Interviewer: How does a small helical protein grip a surface where greasy side chains sit beside polar and charged ones? Covering the first kind is favorable, while pulling water off the others has a cost. That is the problem at this site on the metallopeptidase ImmA from Eubacteriales.

The target sequence is METKAIAVRLVAKHHTRNPFRIADAMGFIVVLAPLVDMRGFQQRTQRRNIIYINQDLDEQQQGLVCAHELGHHLLHRGLNRMFMDHSTRIVTQKFENEAHQLSLELVYSDEELNPFLTLPIVDAAAYMGVPVSLANRRMSTVQPTLWAEFE

The starting 86-residue minibinder is GEEELKKLRARLSEVLNTIMVDEIADEEAVAKDIRRALAEIEKEFKEEVGGNEEGIKLIEKMIKEELPANLELLKIHKGIIKELNN

Backbone model:
Amino acid sequence: METKAIAVRLVAKHHTRNPFRIADAMGFIVVLAPLVDMRGFQQRTQRRNIIYINQDLDEQQQGLVCAHELGHHLLHRGLNRMFMDHSTRIVTQKFENEAHQLSLELVYSDEELNPFLTLPIVDAAAYMGVPVSLANRRMSTVQPTLWAEFE
Amino acid sequence: GEEELKKLRARLSEVLNTIMVDEIADEEAVAKDIRRALAEIEKEFKEEVGGNEEGIKLIEKMIKEELPANLELLKIHKGIIKELNN
Repeated sequence: METKAIAVRLVAKHHTRNPFRIADAMGFIVVLAPLVDMRGFQQRTQRRNIIYINQDLDEQQQGLVCAHELGHHLLHRGLNRMFMDHSTRIVTQKFENEAHQLSLELVYSDEELNPFLTLPIVDAAAYMGVPVSLANRRMSTVQPTLWAEFE
Repeated sequence: GEEELKKLRARLSEVLNTIMVDEIADEEAVAKDIRRALAEIEKEFKEEVGGNEEGIKLIEKMIKEELPANLELLKIHKGIIKELNN
């Protein structure tokens, strides 16, 4: 299933792109915690999903972490992220790449990214708060707004 | 240096995850298990780095800087588990 389609459905279902509001609506417990170098992770316990987010990240980065962890739940149903990283390195990297893409498709609309289609990629990356490689991939999925609408 | 630090953090994360799924809420027992696990990890990685002073310093720095945060994370997690059981 394409990550873009998942993001569109979530936004339509929950009427928001705010990952914290989506997580709450999906029954996740979101916790800010002292994670040092780790940005975030999730743990399933007592039949609840808990998303831990590094308390030292700024609000934009915390939102991206939340969306990323939601992506793992949606894309990798039944898998514990920490359980998978040791035995299937290549598969784990593919799942990470997909979760990153889904998070950007969830948080940032095509409409708000359209102005960056004609700008250097570093501007889009700065706006989204991610490395250029992730920004390039996200921008490749942006649906352009056609000028022909005014003709 | 940084590659071995990554492996050490991954091993620590595995230990923390094992402790986090344990439903025993005794805070002192958890802290004791963490200290024991960290001592075992420290010994394992000191053998791997073969007495390299730079590698030992990195291990000691990680343990001293990350141990308090890891204990606090475990306290937060166990607190959530207690609330969910109520």

Designer: Every structure and outcome here is a computed prediction, with nothing measured in a lab. The starting binder has no reliable placement on the target. Each trial makes swaps in the current lead, the best design so far, and is judged against it.

Interviewer: Is L73W+I80M predicted to be good or bad for binding?

Designer: Bad. Both swaps are in binder helix 3, one adding a bulky ring and the other a flexible chain. Neither design docks convincingly, so contacts cannot explain the result.

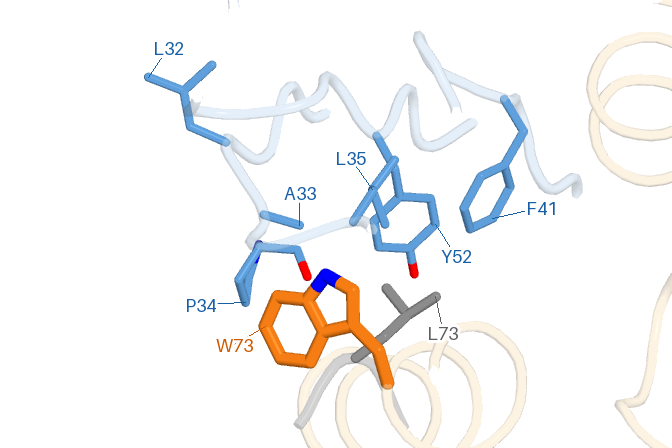
L73W is shown near target Leu35, Phe41 and Tyr52, with the old side chain gray, the new one orange and target residues blue. Dashes in these pictures mark polar contacts in a single prediction; the discussion ignores those that don't recur across predictions.

Interviewer: After R9M+I80F, is the binder expected to attach better?

Designer: No, less well. Helix 1 loses a positive charge and helix 3 gains an aromatic ring. The placement remains uncertain, and so does the cause.

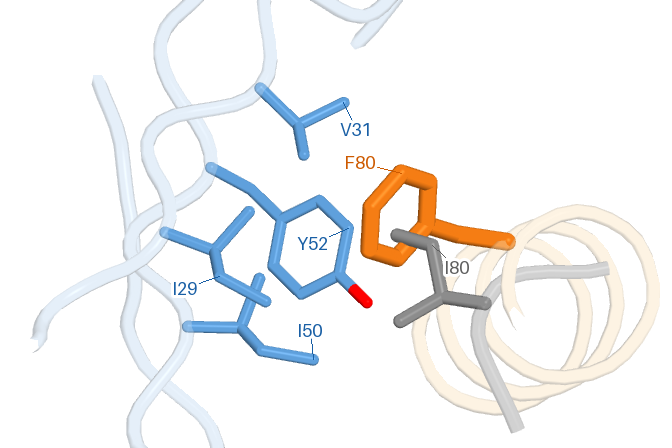
I80F is shown with target Ile29, Val31, Ile50 and Tyr52.

Interviewer: Is T18S+N85K likely to reinforce the interaction?

Designer: Yes, it is predicted to, and both swaps enter the current lead. The binder now has a definite placement, with Lys85 in helix 3 resting against target Gln46. Ser18 in helix 1 makes no lasting contact, but either swap could be responsible.

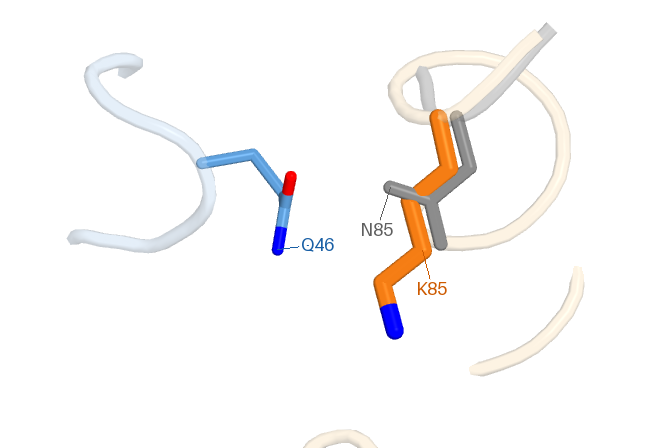
N85K is shown beside target Gln46.

Interviewer: Good or bad for predicted binding: E72D+L84F?

Designer: Very bad. In the current lead, binder Glu72 lies against target Pro34, and binder Leu84 nestles among target Ile29, Gln46 and Arg48. The variant no longer docks reliably. The shorter acid may lose reach, or the ring may be too large for leucine's niche.

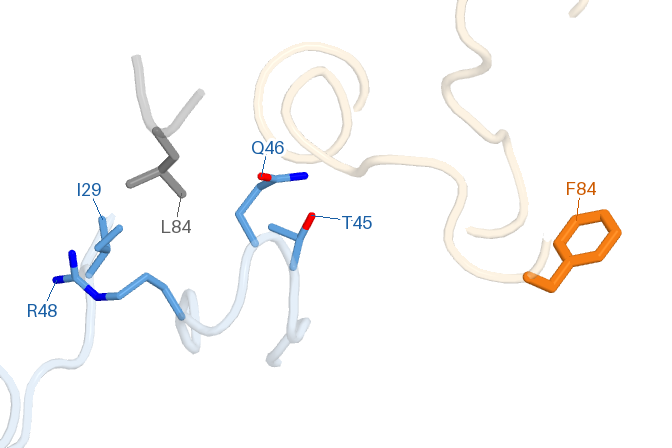
L84F is overlaid on the earlier design's pose, near target Ile29, Gln46 and Arg48.

Interviewer: Does the modelled binder attach better after R9H+L84E?

Designer: No, less well, and its placement becomes uncertain. Histidine is a poor substitute in binder Arg9's salt bridge to target Asp37, and binder Glu84 would bring a charge beside the target's nonpolar Ile29. Either could hurt.

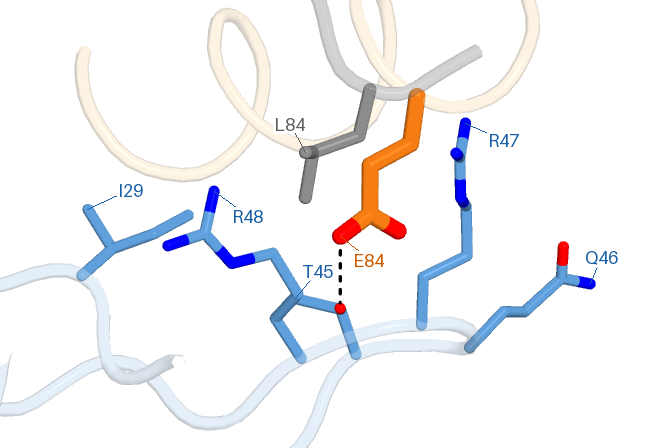
L84E is shown with target Ile29, Gln46 and Arg48.

Interviewer: Is H77F+I81Q likely to strengthen the interaction?

Designer: No, it is predicted to weaken it greatly, leaving no clear binding mode. Binder His77 packs against target Tyr52 and hydrogen-bonds to it, while binder Ile81 only grazes target Thr45. Phenylalanine cannot make that bond, which is a plausible cause, though the swaps are not separated.

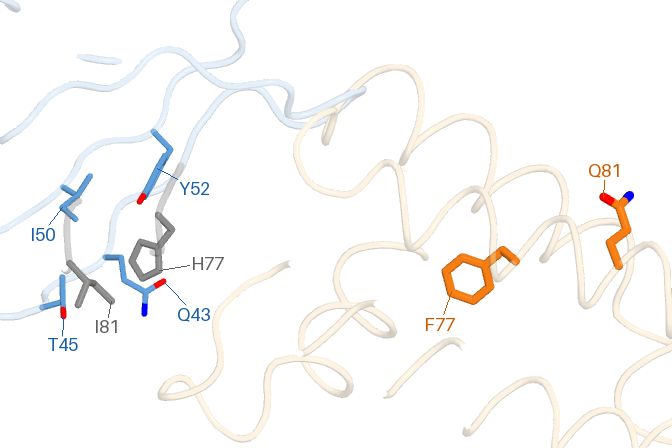
H77F+I81Q is overlaid on the earlier design's pose, near target Gln43, Thr45 and Tyr52.

Interviewer: Is I76V+L84A good or bad for computed binding?

Designer: Very bad, with no dependable docking. Both swaps trim hydrophobic side chains on helix 3. Binder Ile76 only brushes target Val31, Ala33 and Pro34, so the likelier loss is binder Leu84, whose space alanine cannot fill.

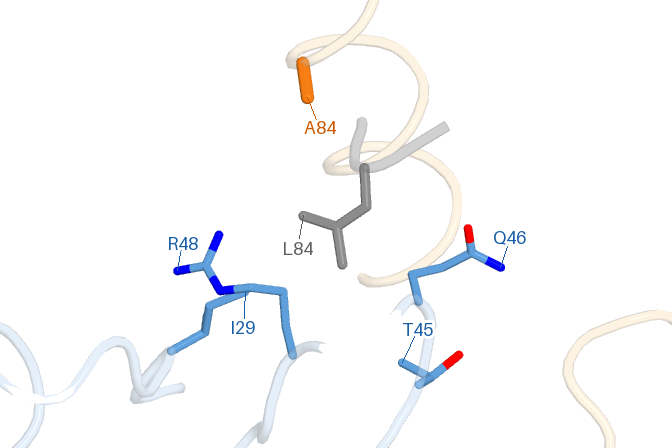
L84A is overlaid on the earlier design's pose, near target Ile29, Gln46 and Arg48.

Interviewer: With I56K+L73V, should the binder attach better?

Designer: Yes, it is predicted to, and this becomes the current lead. Binder Leu73 touches target Leu35, Phe41 and Tyr52, whereas the smaller valine touches target Pro34 and Tyr52. Among other shifts, binder Lys61 gains a salt bridge to target Asp37, and binder Ile80 loses packing. Position 56 in helix 3 has no stable target contact before or after, so any contribution from it is probably indirect.

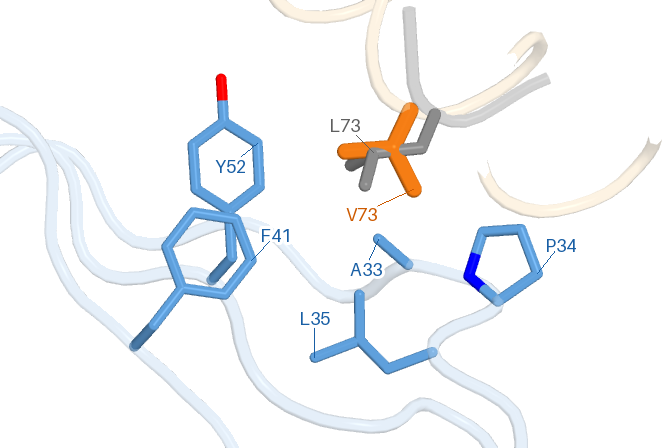
L73V is shown with target Pro34, Leu35, Phe41 and Tyr52.

Interviewer: Is the interaction likely to be reinforced by H77Y+I81L?

Designer: No, it is severely undermined in the prediction, and the placement is lost. Binder His77 sits against target Gln43, Thr45 and Tyr52, and binder Ile81 against target Gln46. Tyrosine can hydrogen-bond, but may be too long to reproduce histidine's geometry. Leucine's different branching could also matter.

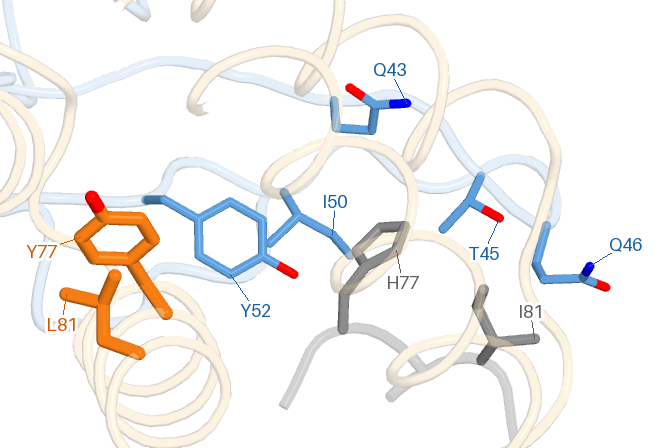
H77Y+I81L is overlaid on the earlier design's pose, near target Gln43, Thr45, Gln46 and Tyr52.

Interviewer: Good or bad for modelled binding: L12A+E66F?

Designer: Very good, and both swaps are carried forward. Binder Glu66 in helix 3 lies against target Val36 but holds its negative charge near target Asp37. Phenylalanine packs against both, presumably relieving the repulsion. Binder Ser13 gains a hydrogen bond to target Asp37 and binder Asn17 meets target Met38, although binder Lys61 loses its salt bridge. Position 12 makes no persistent target contact, but alanine there might help helix 1 settle.

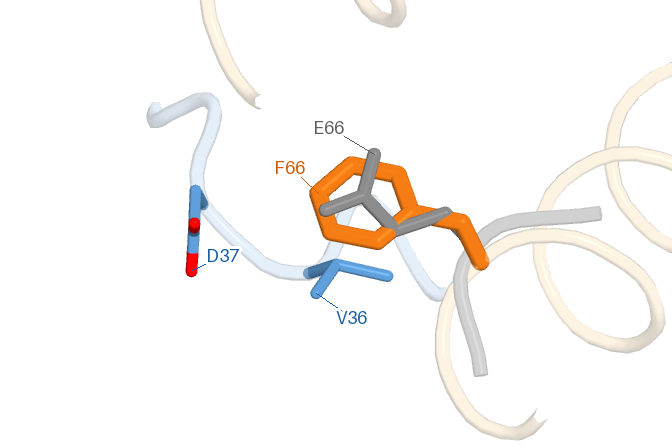
E66F is shown beside target Val36 and Asp37.

Interviewer: After V30D+V73L, is the binder expected to hold on better?

Designer: Yes, better, making this the current lead. The restored Leu73 again reaches target Leu35, Phe41 and Tyr52. Binder Ile80 regains target Tyr52 and binder Glu27 hydrogen-bonds to target Thr45, while some other packing is lost. Asp30, in a binder loop, has no regular partner on the target. Valine and leucine each appear in an improved pair, so neither is proven superior.

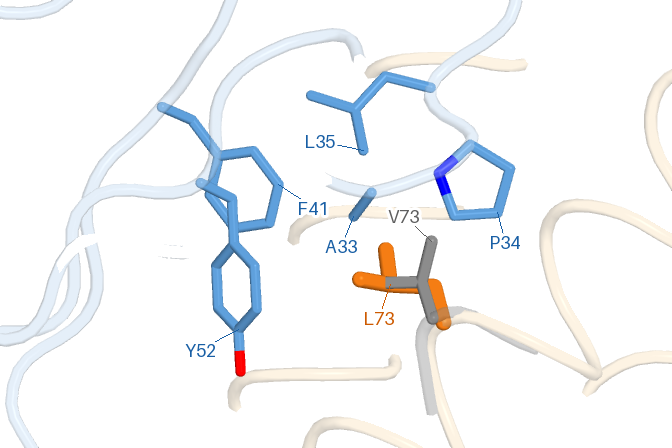
V73L is shown with target Pro34, Leu35, Phe41 and Tyr52.

Interviewer: Is M20D+F66L likely to reinforce binding?

Designer: No, predicted binding falls sharply, and the binder shifts. Its Met20 in helix 1 lightly touches target Leu35 and Met38, and aspartate does not. Binder Leu66 keeps target Val36 but loses Asp37, while binder Asn17 and Val21 both leave target Met38. A charge near that greasy patch may be what displaces the helix.

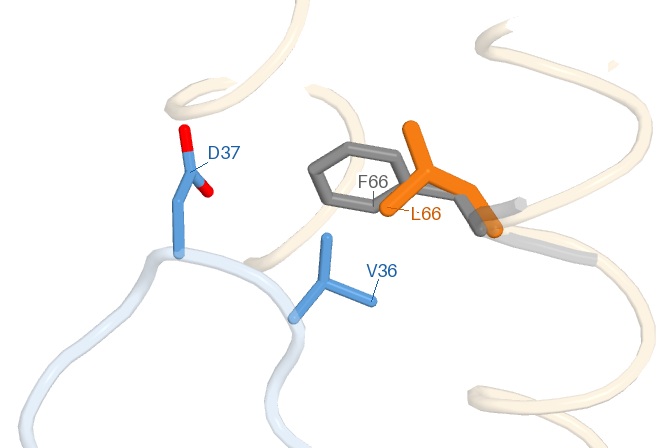
F66L is shown beside target Val36 and Asp37.

Interviewer: Is L73A+L84K good or bad for binding in the prediction?

Designer: Very bad. Binder Ala73 loses leucine's hold on target Leu35, Phe41 and Tyr52. Binder Lys84 loses target Ile29 and Gln46, keeping only the like-charged Arg48. Two hydrophobic anchors appear to go at once.

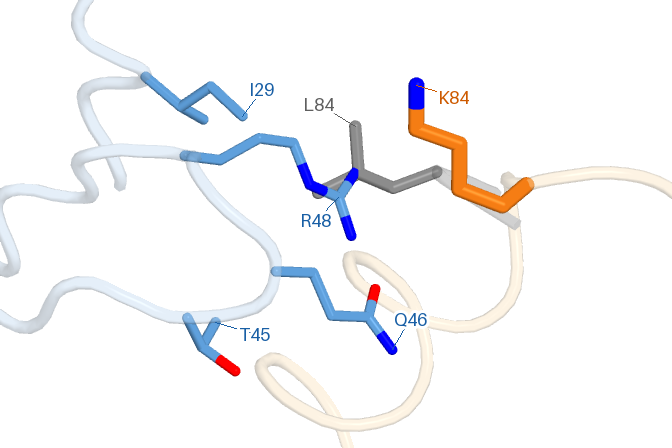
L84K is shown with target Ile29, Gln46 and Arg48.

Interviewer: Does R9Q+F66Y make the modelled binder attach better?

Designer: No, about as before, so the current lead stays. Binder Gln9 gives up the salt bridge to target Asp37, but binder Tyr66 and Asn17 gain hydrogen bonds to that acid, and the ring still covers target Val36. The gains and losses may cancel.

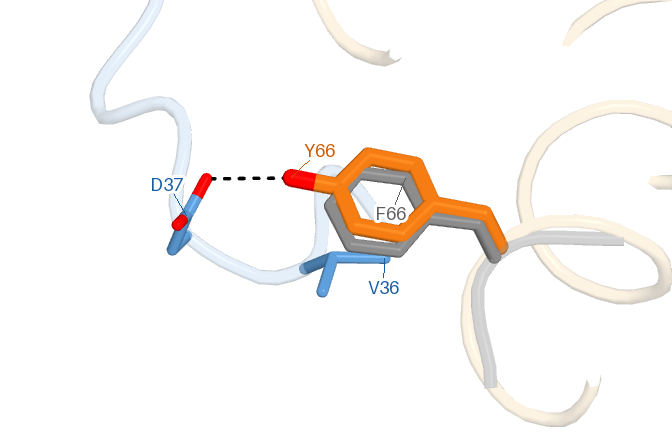
F66Y is shown beside target Val36 and Asp37.

Interviewer: Is E65R+L73D likely to strengthen the interaction?

Designer: No, it is predicted to be far weaker, with no settled placement. Binder Glu65 in helix 3 rests on target Val36, so replacing it may matter. The stronger suspect is binder Asp73, which would bury a charge against target Leu35, Phe41 and Tyr52.

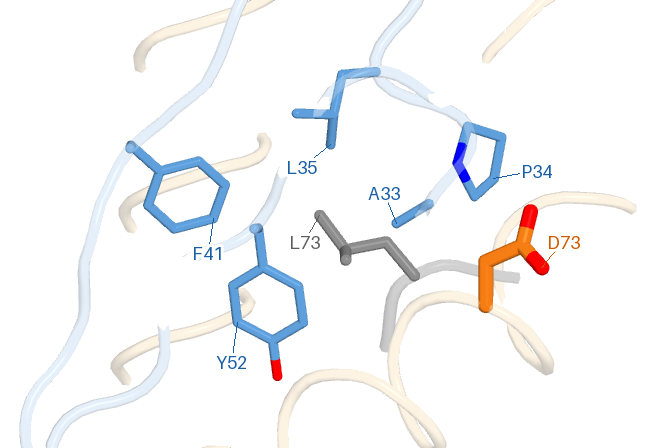
L73D is overlaid on the earlier design's pose, near target Leu35, Phe41 and Tyr52.

Interviewer: Good or bad for predicted binding: V21R+F66S?

Designer: Neither, and the swaps are not kept. Arg21 in binder helix 1 preserves valine's contacts with target Met38 and Phe41, probably through its hydrocarbon stem. Binder Ser66 only skims target Val36. Unless arginine is compensating, this suggests that avoiding the acid at 66 matters more than having a ring.

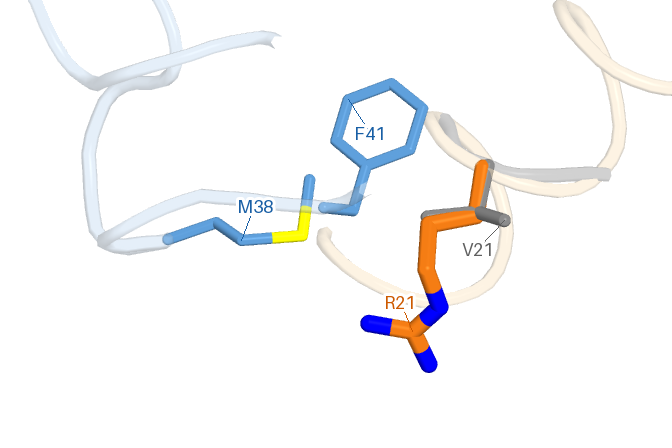
V21R is shown beside target Met38 and Phe41.

Interviewer: After H77F+I80T, is the binder expected to attach better?

Designer: No, less well. Binder Phe77 meets target Gln43 and loses histidine's bond and packing with target Tyr52. Binder Thr80 keeps target Ile50 and picks up Ile29, but also leaves Tyr52. Releasing that tyrosine from both positions probably explains the decline.

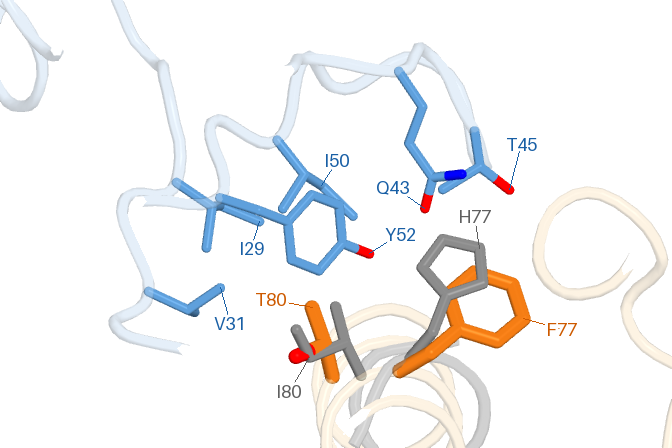
H77F+I80T is shown with target Ile29, Gln43, Ile50 and Tyr52.

Interviewer: Is the interaction likely to be reinforced by I24W+E72D?

Designer: No, the prediction has it undermined. Trp24 in binder helix 1 keeps target Phe41 and adds Tyr52, but binder Val21 loses target Met38, and the shorter binder Asp72 scarcely reaches target Pro34. The added bulk seemingly fails to repay those losses.

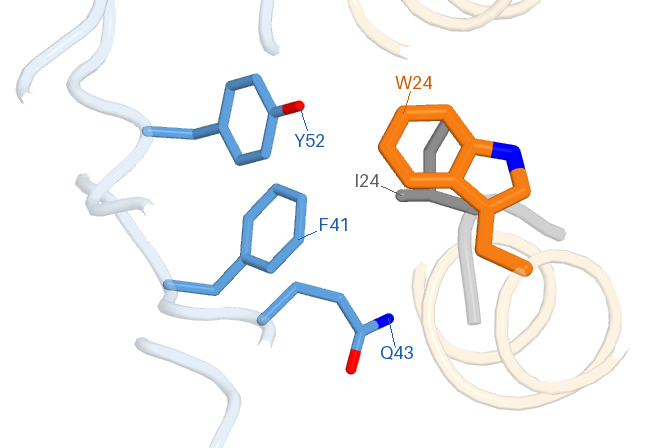
I24W is shown with target Phe41, Gln43 and Tyr52.

Interviewer: Which design comes out best overall?

Designer: The one carrying L12A+T18S+V30D+I56K+E66F+N85K, with leucine back at 73. It has a confidently modelled interface and is predicted to bind far better than the start.

Its sequence is GEEELKKLRARASEVLNSIMVDEIADEEADAKDIRRALAEIEKEFKEEVGGNEEGKKLIEKMIKEFLPANLELLKIHKGIIKELKN

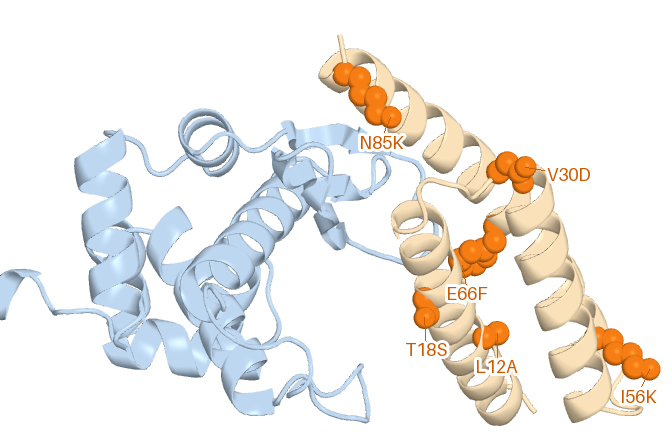
The whole final complex is shown with the target pale blue, the binder pale orange and side chains that differ from the start as orange spheres.

Interviewer: What does this target want from a binder?

Designer: The predictions favor a helix 3 anchored by medium-sized aliphatic side chains: Leu73 on target Leu35, Phe41 and Tyr52, Ile80 on target Ile50 and Tyr52, and Leu84 among target Ile29, Gln46 and Arg48. They also favor binder His77, which both packs against and hydrogen-bonds to target Tyr52, and binder Glu72, long enough to reach target Pro34.

At the target's Val36 and Asp37, they favor an uncharged binder residue 66, with partners for the acid such as binder Arg9 and Ser13. Helix 1 adds hydrocarbon at positions 21 and 24 to cover the patch formed by target Met38 and Phe41.

They disfavor acids at binder positions 20 and 66, charged, tiny or aromatic replacements at 73 and 84, and larger rings at 77. Since the swaps all come in pairs, each preference for a single position remains an inference.